# Fitting a helical minibinder to a DUF2147 domain-containing protein

The surface this binder covers on its target, a DUF2147 domain-containing protein from Rhodoferax, is a stretch of beta strands bordered by loops. Acidic side chains lie among small and hydrophobic ones on the strands, while one loop presents a glutamine, an arginine and an isoleucine in a row.

Target sequence: MRPLNAVFLIALLAMSTTASAQNDAPTSSPASCPSPSQITPLHLYGLWRAEFEGQAQGATVLFERHPELSGSVSGGVNRNGAKALVAGDVDNGEFTLEESSDGQRITATWLGKVVENSCGKEIRGTWHKDSTQTSYPFVLRKVPGWQ

The starting binder, 93 residues long: MKEIEKLVEEIEELLEKLDESKAITSKSDFWLLMRAAAVLERYAEKGKSSNAGEIVRHAIEILKKYAELNNEDIEKLYEAFKEVMEILEEMDQ

Backbone model:
Amino acid sequence: MRPLNAVFLIALLAMSTTASAQNDAPTSSPASCPSPSQITPLHLYGLWRAEFEGQAQGATVLFERHPELSGSVSGGVNRNGAKALVAGDVDNGEFTLEESSDGQRITATWLGKVVENSCGKEIRGTWHKDSTQTSYPFVLRKVPGWQ
Amino acid sequence: MKEIEKLVEEIEELLEKLDESKAITSKSDFWLLMRAAAVLERYAEKGKSSNAGEIVRHAIEILKKYAELNNEDIEKLYEAFKEVMEILEEMDQ
Repeated sequence: MRPLNAVFLIALLAMSTTASAQNDAPTSSPASCPSPSQITPLHLYGLWRAEFEGQAQGATVLFERHPELSGSVSGGVNRNGAKALVAGDVDNGEFTLEESSDGQRITATWLGKVVENSCGKEIRGTWHKDSTQTSYPFVLRKVPGWQ
Repeated sequence: MKEIEKLVEEIEELLEKLDESKAITSKSDFWLLMRAAAVLERYAEKGKSSNAGEIVRHAIEILKKYAELNNEDIEKLYEAFKEVMEILEEMDQ
């Protein structure tokens, strides 16, 4: 039994059992709340929502393990049905993501930082569109239940 | 870092030529090569990319798949990535 693995907050502790008799714990949270420098690709996998300042339309972003680069994430962004590929990295709290609407060229770049005290669940930065050279602040927040 | 920055400029120019000629027919291969250039550009500017060595090694492996074409731009791109790899290995000693 892994002491920290009750990674399912939503199912917290049911099993008591013995095993964990509960009172204990788990949770949680401080011990399981990584600082920005502790975030790895594993913390990023799952579903995220992106909002952009000055735009009414947000996006859904899904990250998964990169099939060829073990230290990276890959996935997609969906803006109301318009899909693009993404792949990127996290390093010492710095987040980078390349986006491609055609599957070949980089069409946009996300540069951000994991927010302090967010337990790796919030990233803020700037989204830059290469074709128009325009930038918008973004916030990415991990959708609950995807831990 | 100035050595890698100059190589990145060459890599980007070669990738533009290869995009126009469509010599690299796999979209996913081209996508990884484009990302490798972007990662290296950030590495040269800020030294911040934990994956620079890994992505350059994959770029080299991808380019070997196209060696039989005898394409001059692919050969130059391969040599540029190999030179970057040598520099990265020297910096990690």

Every structure and change in binding described here is computed by a model, and none is measured. Each trial makes its swaps in the working design, the best binder so far.

## Trial 1: p.Arg35Ile and p.Arg42Glu

Making p.Arg35Ile and p.Arg42Glu in helix 2 is predicted to be strongly deleterious. In the starting binder, Arg35 forms salt bridges with target Asp89 and Glu98, and Arg42 also pairs with Glu98. The variant cannot be placed reliably, plausibly because it removes positive charge and adds an acid opposite an acidic patch.

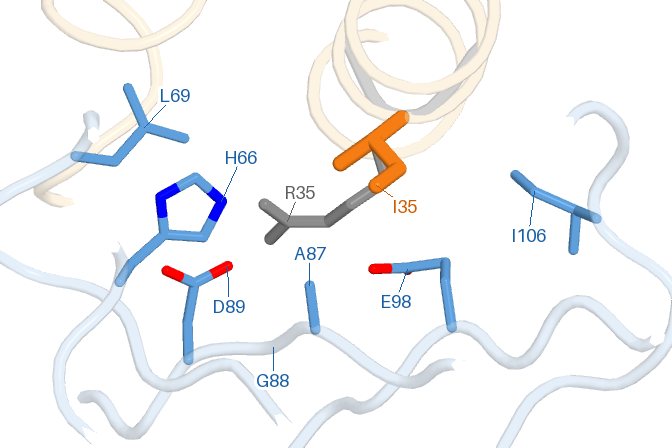
The p.Arg35Ile swap overlaid on the earlier pose, with the old side chain gray, the new one orange and target residues, including Asp89 and Glu98, blue. Here and below, any dashes link polar atoms that lie close in one sampled model; some don't hold up in repeat predictions, and the text doesn't count them.

## Trial 2: p.Met34Ile and p.Glu54Gln

With p.Met34Ile in helix 2 and p.Glu54Gln in helix 3, predicted affinity decreases sharply. Met34 rests against target Arg105 and Ile106, while Glu54 touches target Leu69 and hydrogen-bonds to Ser70. Both swaps look mild, and with no dependable model of the new complex, the contacts cannot explain the loss.

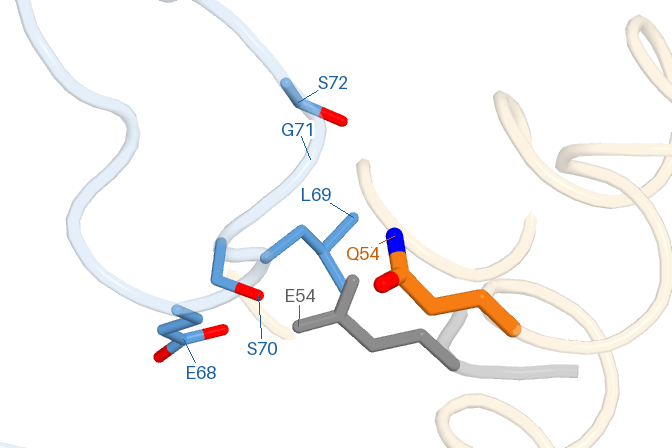
The p.Glu54Gln swap beside target Leu69 and Ser70.

## Trial 3: p.Met34Asp and p.Arg35Val

The neighbouring swaps p.Met34Asp and p.Arg35Val are predicted to destabilize the complex severely. No convincing binding arrangement emerges. Aspartate may be too short to replace methionine against target Ile106, and valine cannot reproduce arginine's salt bridges.

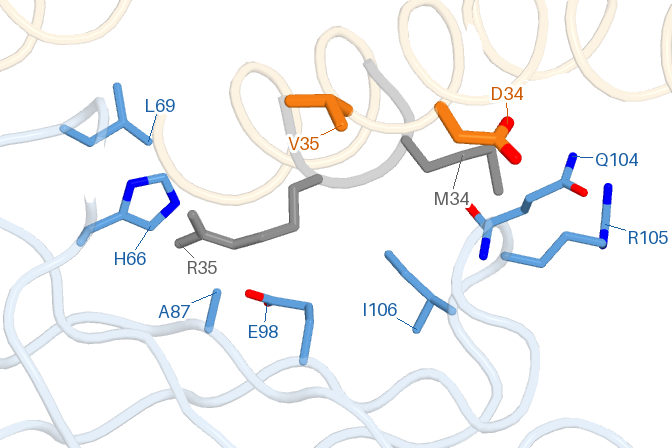
Swaps p.Met34Asp and p.Arg35Val overlaid on the earlier pose, near target Glu98, Arg105 and Ile106.

## Trial 4: p.Lys48Glu and p.Glu54Met

After p.Lys48Glu and p.Glu54Met, predicted binding is much weaker. Lys48, in a binder loop, pairs with target Glu94, so reversing its charge may cause repulsion. Methionine also lacks the oxygens that Glu54 offers to target Ser70. The variant's position is too uncertain to test either idea.

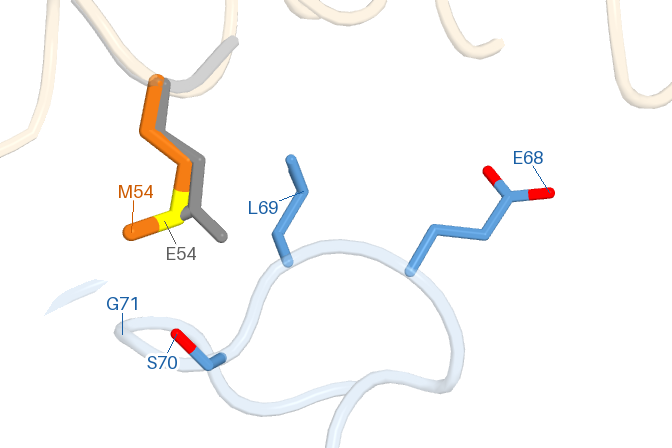
The p.Glu54Met swap overlaid on the earlier pose, beside target Leu69 and Ser70.

## Trial 5: p.Phe30His and p.Arg35Glu

With p.Phe30His and p.Arg35Glu in helix 2, the modelled interface deteriorates badly. Phe30 normally leans on target Gln104, but the new contacts cannot be trusted. A likely problem is that Glu35 brings negative charge toward target Asp89 and Glu98, though the histidine may contribute.

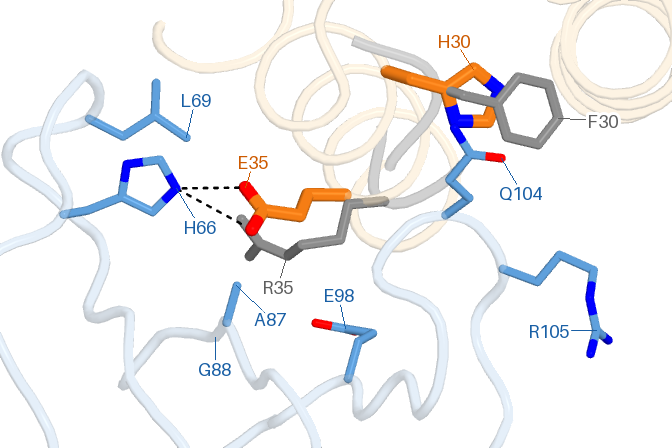
Swaps p.Phe30His and p.Arg35Glu with target Glu98 and Gln104.

## Trial 6: p.Phe30Trp and p.Glu54Asp

Combining p.Phe30Trp with p.Glu54Asp is predicted to be deleterious. Trp30 still meets target Gln104, but the shorter Asp54 loses its hydrogen bonding to target Ser70 and only grazes Leu69. The binder shifts, giving up the Glu16 salt bridge and Met34 packing with target Arg105.

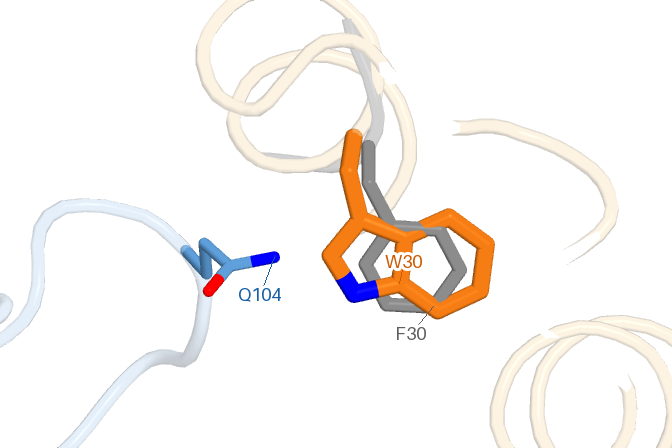
The p.Phe30Trp swap beside target Gln104, with the old binder overlaid on the new pose.

## Trial 7: p.Arg35Asn and p.Ile55Met

Swaps p.Arg35Asn and p.Ile55Met greatly decrease predicted affinity. The model finds no reliable fit. Asparagine is polar but lacks arginine's reach and charge, and methionine may disturb the spot where Ile55, in helix 3, meets target Leu69. The starting binder remains the working design.

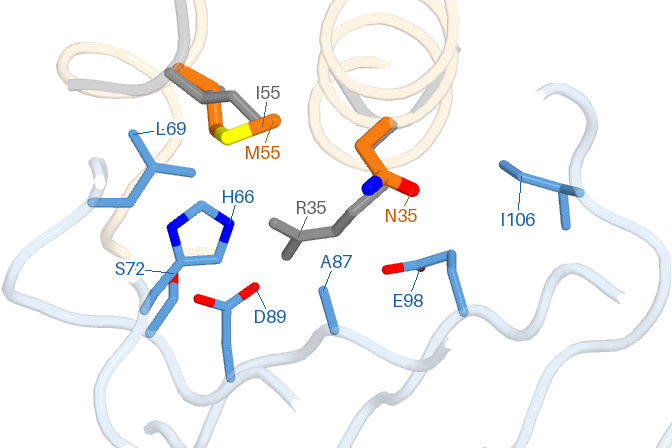
Swaps p.Arg35Asn and p.Ile55Met overlaid on the earlier pose, near target Leu69, Asp89 and Glu98.

## Trial 8: p.Lys27Pro and p.Trp31Phe

Together, p.Lys27Pro and p.Trp31Phe in helix 2 are predicted to be beneficial. Pro27 touches target Gln104 as lysine did. Phe31 gives up tryptophan's contacts with target Glu99 and Arg105, keeps Val86, Glu98, Ser100, Gln104 and Ile106, and gains a backbone-to-backbone hydrogen bond with Gln104. Elsewhere, binder Lys46 now pairs with target Glu94.

The smaller ring may let the helix settle closer, and proline is often comfortable near the start of a helix. Their effects cannot be separated, and both enter the working design.

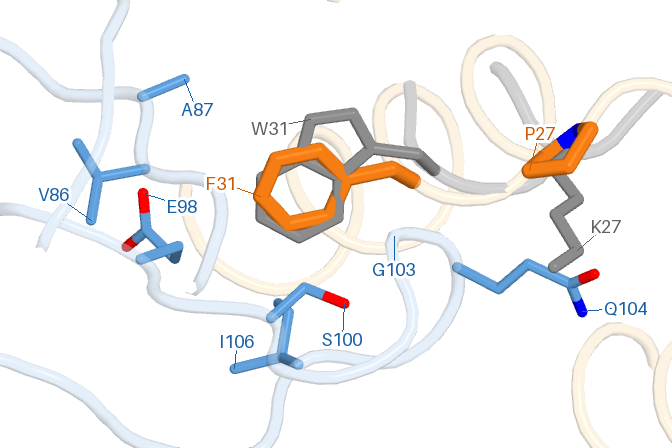
Swaps p.Lys27Pro and p.Trp31Phe with target Val86, Gln104 and Ile106.

## Trial 9: p.Arg35Glu and p.Asn51Lys

Introducing p.Arg35Glu and p.Asn51Lys makes predicted binding far weaker. The binder has no credible placement. Glu35 again sets an acid against acids, and lysine may disrupt the hydrogen bonds from Asn51, in helix 3, to target Gly71 and Asp89.

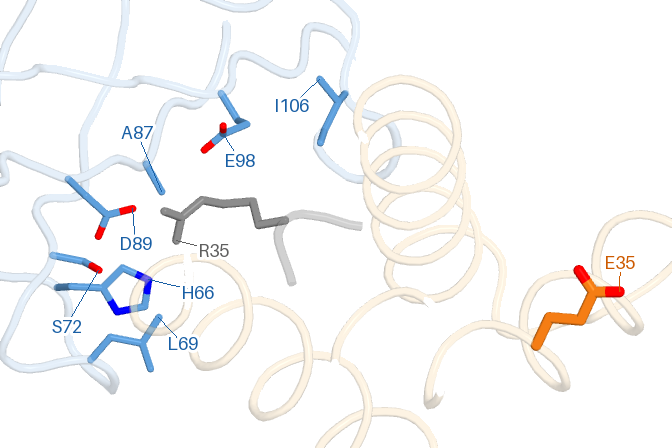
The p.Arg35Glu swap overlaid on the earlier pose, near target Asp89 and Glu98.

## Trial 10: p.Asp19Tyr and p.Ala38Arg

With p.Asp19Tyr in helix 1 and p.Ala38Arg in helix 2, predicted affinity increases. Tyr19 loses aspartate's salt bridge with target Arg105 but lies against both Gln104 and Arg105. Where Ala38 touched only target Glu98, Arg38 also reaches Ile106, hydrogen-bonds to Thr109 and forms a salt bridge with Asp130.

Both larger side chains cover more surface, which may outweigh the loss of binder Phe31's backbone hydrogen bond. Both are carried forward.

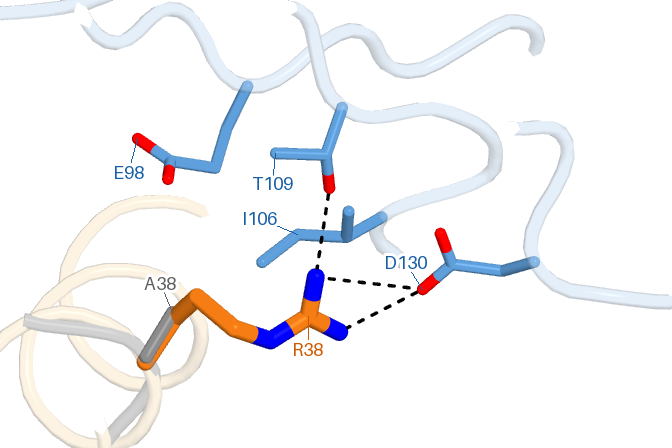
The p.Ala38Arg swap with target Glu98, Ile106, Thr109 and Asp130.

## Trial 11: p.Tyr19Asn and p.Arg42Leu

The pair p.Tyr19Asn and p.Arg42Leu is predicted to destabilize the complex substantially. Asn19 still touches target Arg105 and hydrogen-bonds to Gln104. Leu42 sits against target Thr96 and Leu111 but forfeits the Glu98 salt bridge, and binder Phe31 loses touch with target Val86 and Ala87. Hydrophobic packing at position 42 may be a poor substitute for charge.

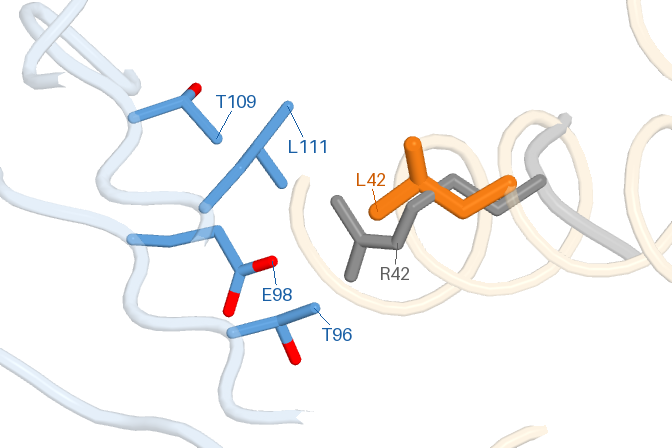
The p.Arg42Leu swap with target Thr96, Glu98 and Leu111.

## Trial 12: p.Met34Glu and p.Asn51Leu

After p.Met34Glu and p.Asn51Leu, the modelled interface improves. Met34 by now touches only target Ile106. Glu34 keeps that contact, hydrogen-bonds to the Ile106 backbone and forms a salt bridge with Arg105, so it seems to combine useful length with a complementary charge. Leu51 stays against target Asp89 without asparagine's hydrogen bond.

Binder Phe31 also regains its backbone bond and reaches target Leu85, while binder Glu54 loses some of its loop contacts. Both swaps join the working design.

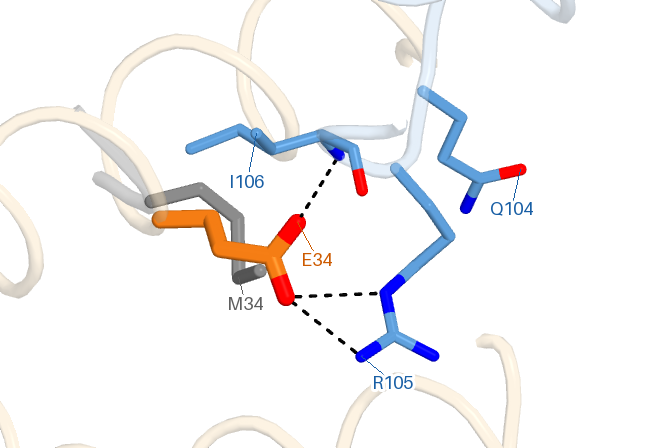
The p.Met34Glu swap beside target Gln104, Arg105 and Ile106.

## Trial 13: p.Phe31Asn and p.Arg35Ile

Swaps p.Phe31Asn and p.Arg35Ile are predicted to be highly deleterious. They remove both the ring that spans the target's strands and Gln104 loop and the charge facing target Asp89 and Glu98. That probably explains why the model cannot settle on a binding mode.

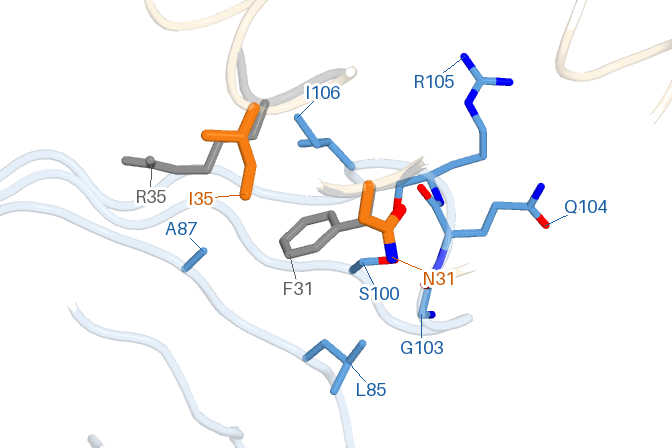
Swaps p.Phe31Asn and p.Arg35Ile overlaid on the earlier pose, near target Ala87, Gln104 and Ile106.

## Trial 14: p.Glu10Lys and p.Arg35Tyr

Making p.Glu10Lys and p.Arg35Tyr is predicted to be neutral. Position 10, in helix 1, has no lasting target contact either way. Tyr35 loses arginine's salt bridges but keeps its packing, extends to target Leu69 and hydrogen-bonds to Ser72, Asp89 and the Gly88 backbone. Binder Arg38 and Arg42 pick up salt bridges with target Glu98 and Asp89 respectively, which may compensate. The working design is unchanged.

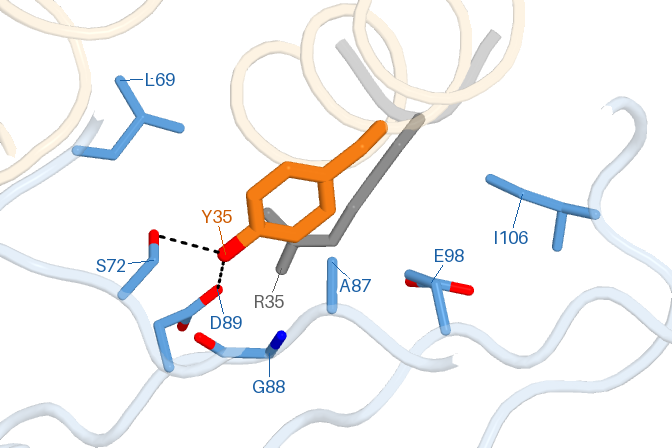
The p.Arg35Tyr swap with target Leu69, Ser72, Asp89 and Glu98.

## Trial 15: p.Arg35Ser and p.Arg42Tyr

With p.Arg35Ser and p.Arg42Tyr, predicted affinity decreases steeply. Ser35 retains only a contact with target Glu98. Tyr42 hydrogen-bonds to target Glu94 and lies on Thr96 and Leu111, but this apparently cannot replace the salt bridges lost at both positions.

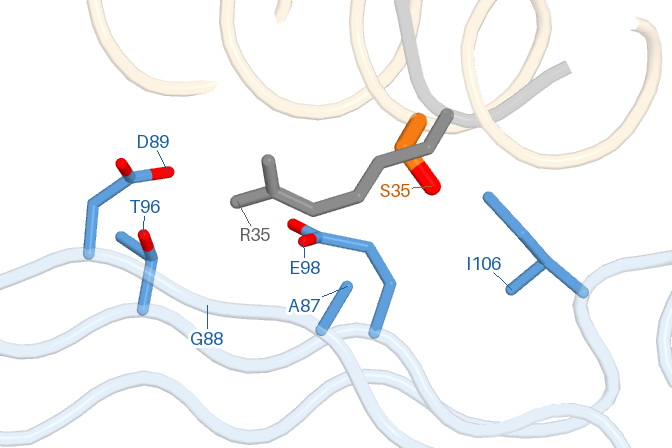
The p.Arg35Ser swap with target Ala87, Asp89 and Glu98.

## Trial 16: p.Phe31Leu and p.Tyr43Lys

The helix 2 swaps p.Phe31Leu and p.Tyr43Lys leave predicted binding weaker. Leu31 stays by the target's Gln104 loop but loses strand residues Leu85, Val86, Ala87 and Glu98, along with the backbone hydrogen bond. Tyr43 hydrogen-bonded to target Asp89, whereas Lys43 finds no stable partner despite its charge. Either loss could matter.

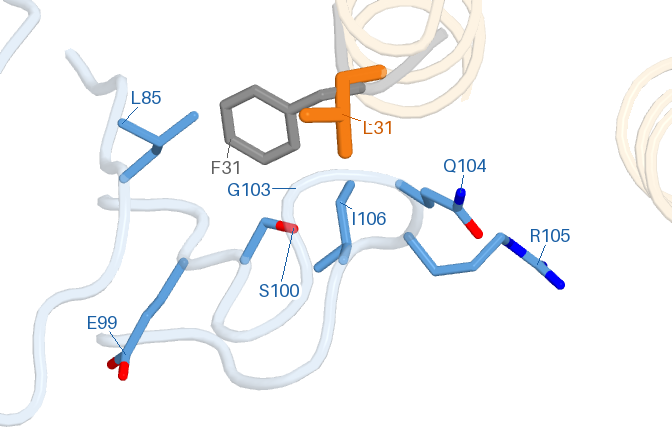
The p.Phe31Leu swap with target Leu85, Ser100, Gln104 and Ile106.

## Trial 17: p.Arg35Tyr and p.Ile55Val

Pairing p.Arg35Tyr with p.Ile55Val leaves predicted affinity about the same. Tyr35 again trades salt bridges for hydrogen bonds, while binder Arg38 and Arg42 take up the target's acids. Val55 rests on target Leu69, which Ile55 now only brushes, but binder His58 loses its hydrogen bond to target Glu68. Neither swap is kept.

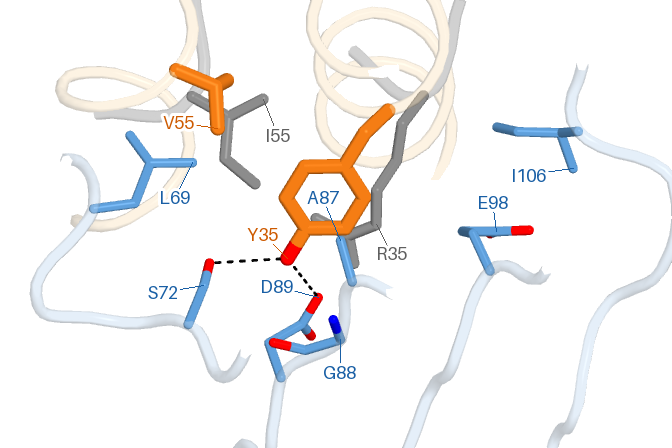
Swaps p.Arg35Tyr and p.Ile55Val with target Leu69, Ser72 and Asp89.

## The final design

The best design comes from trial 12 and carries p.Asp19Tyr, p.Lys27Pro, p.Trp31Phe, p.Met34Glu, p.Ala38Arg and p.Asn51Leu. Its predicted binding is far stronger than the starting binder's, and its interface is modelled with confidence.

Final sequence: MKEIEKLVEEIEELLEKLYESKAITSPSDFFLLERAARVLERYAEKGKSSLAGEIVRHAIEILKKYAELNNEDIEKLYEAFKEVMEILEEMDQ

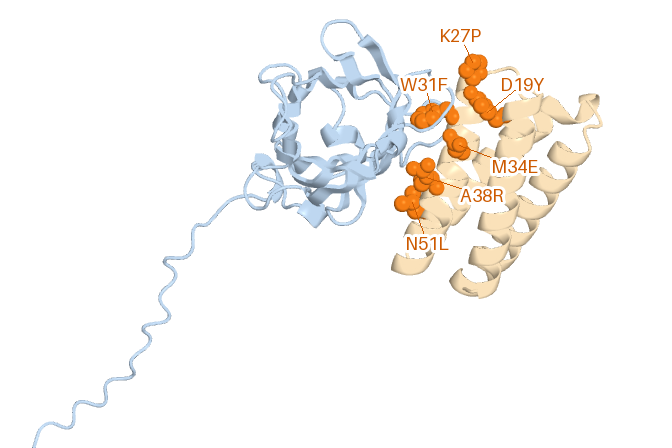
The final complex, with the target pale blue, the binder pale orange and the changed side chains as orange spheres.

## What this target wants from a binder

Because the swaps come in pairs, preferences at single positions are inferences. The predictions favor an interface carried by binder helix 2, with charges matched locally: arginines at 35, 38 and 42 facing target Asp89, Glu98 and Asp130, and glutamate at 34 facing target Arg105. At binder position 31 they favor phenylalanine, which spans strand and loop. Position 35 appears to need a long side chain that donates hydrogen bonds, since tyrosine serves about as well with Arg38 and Arg42 nearby.

Around this core, the favored binder sets Tyr19 and Pro27 against target Gln104, Tyr43 and Leu51 against target Asp89, and Lys46 and Lys48 against target Glu94.

The predictions argue against short, aliphatic or acidic residues at binder position 35, removing the ring at 31, replacing Arg42 and reversing the charge at 48. Every pair that alters Glu54 also lowers predicted affinity, so even conservative swaps there deserve caution.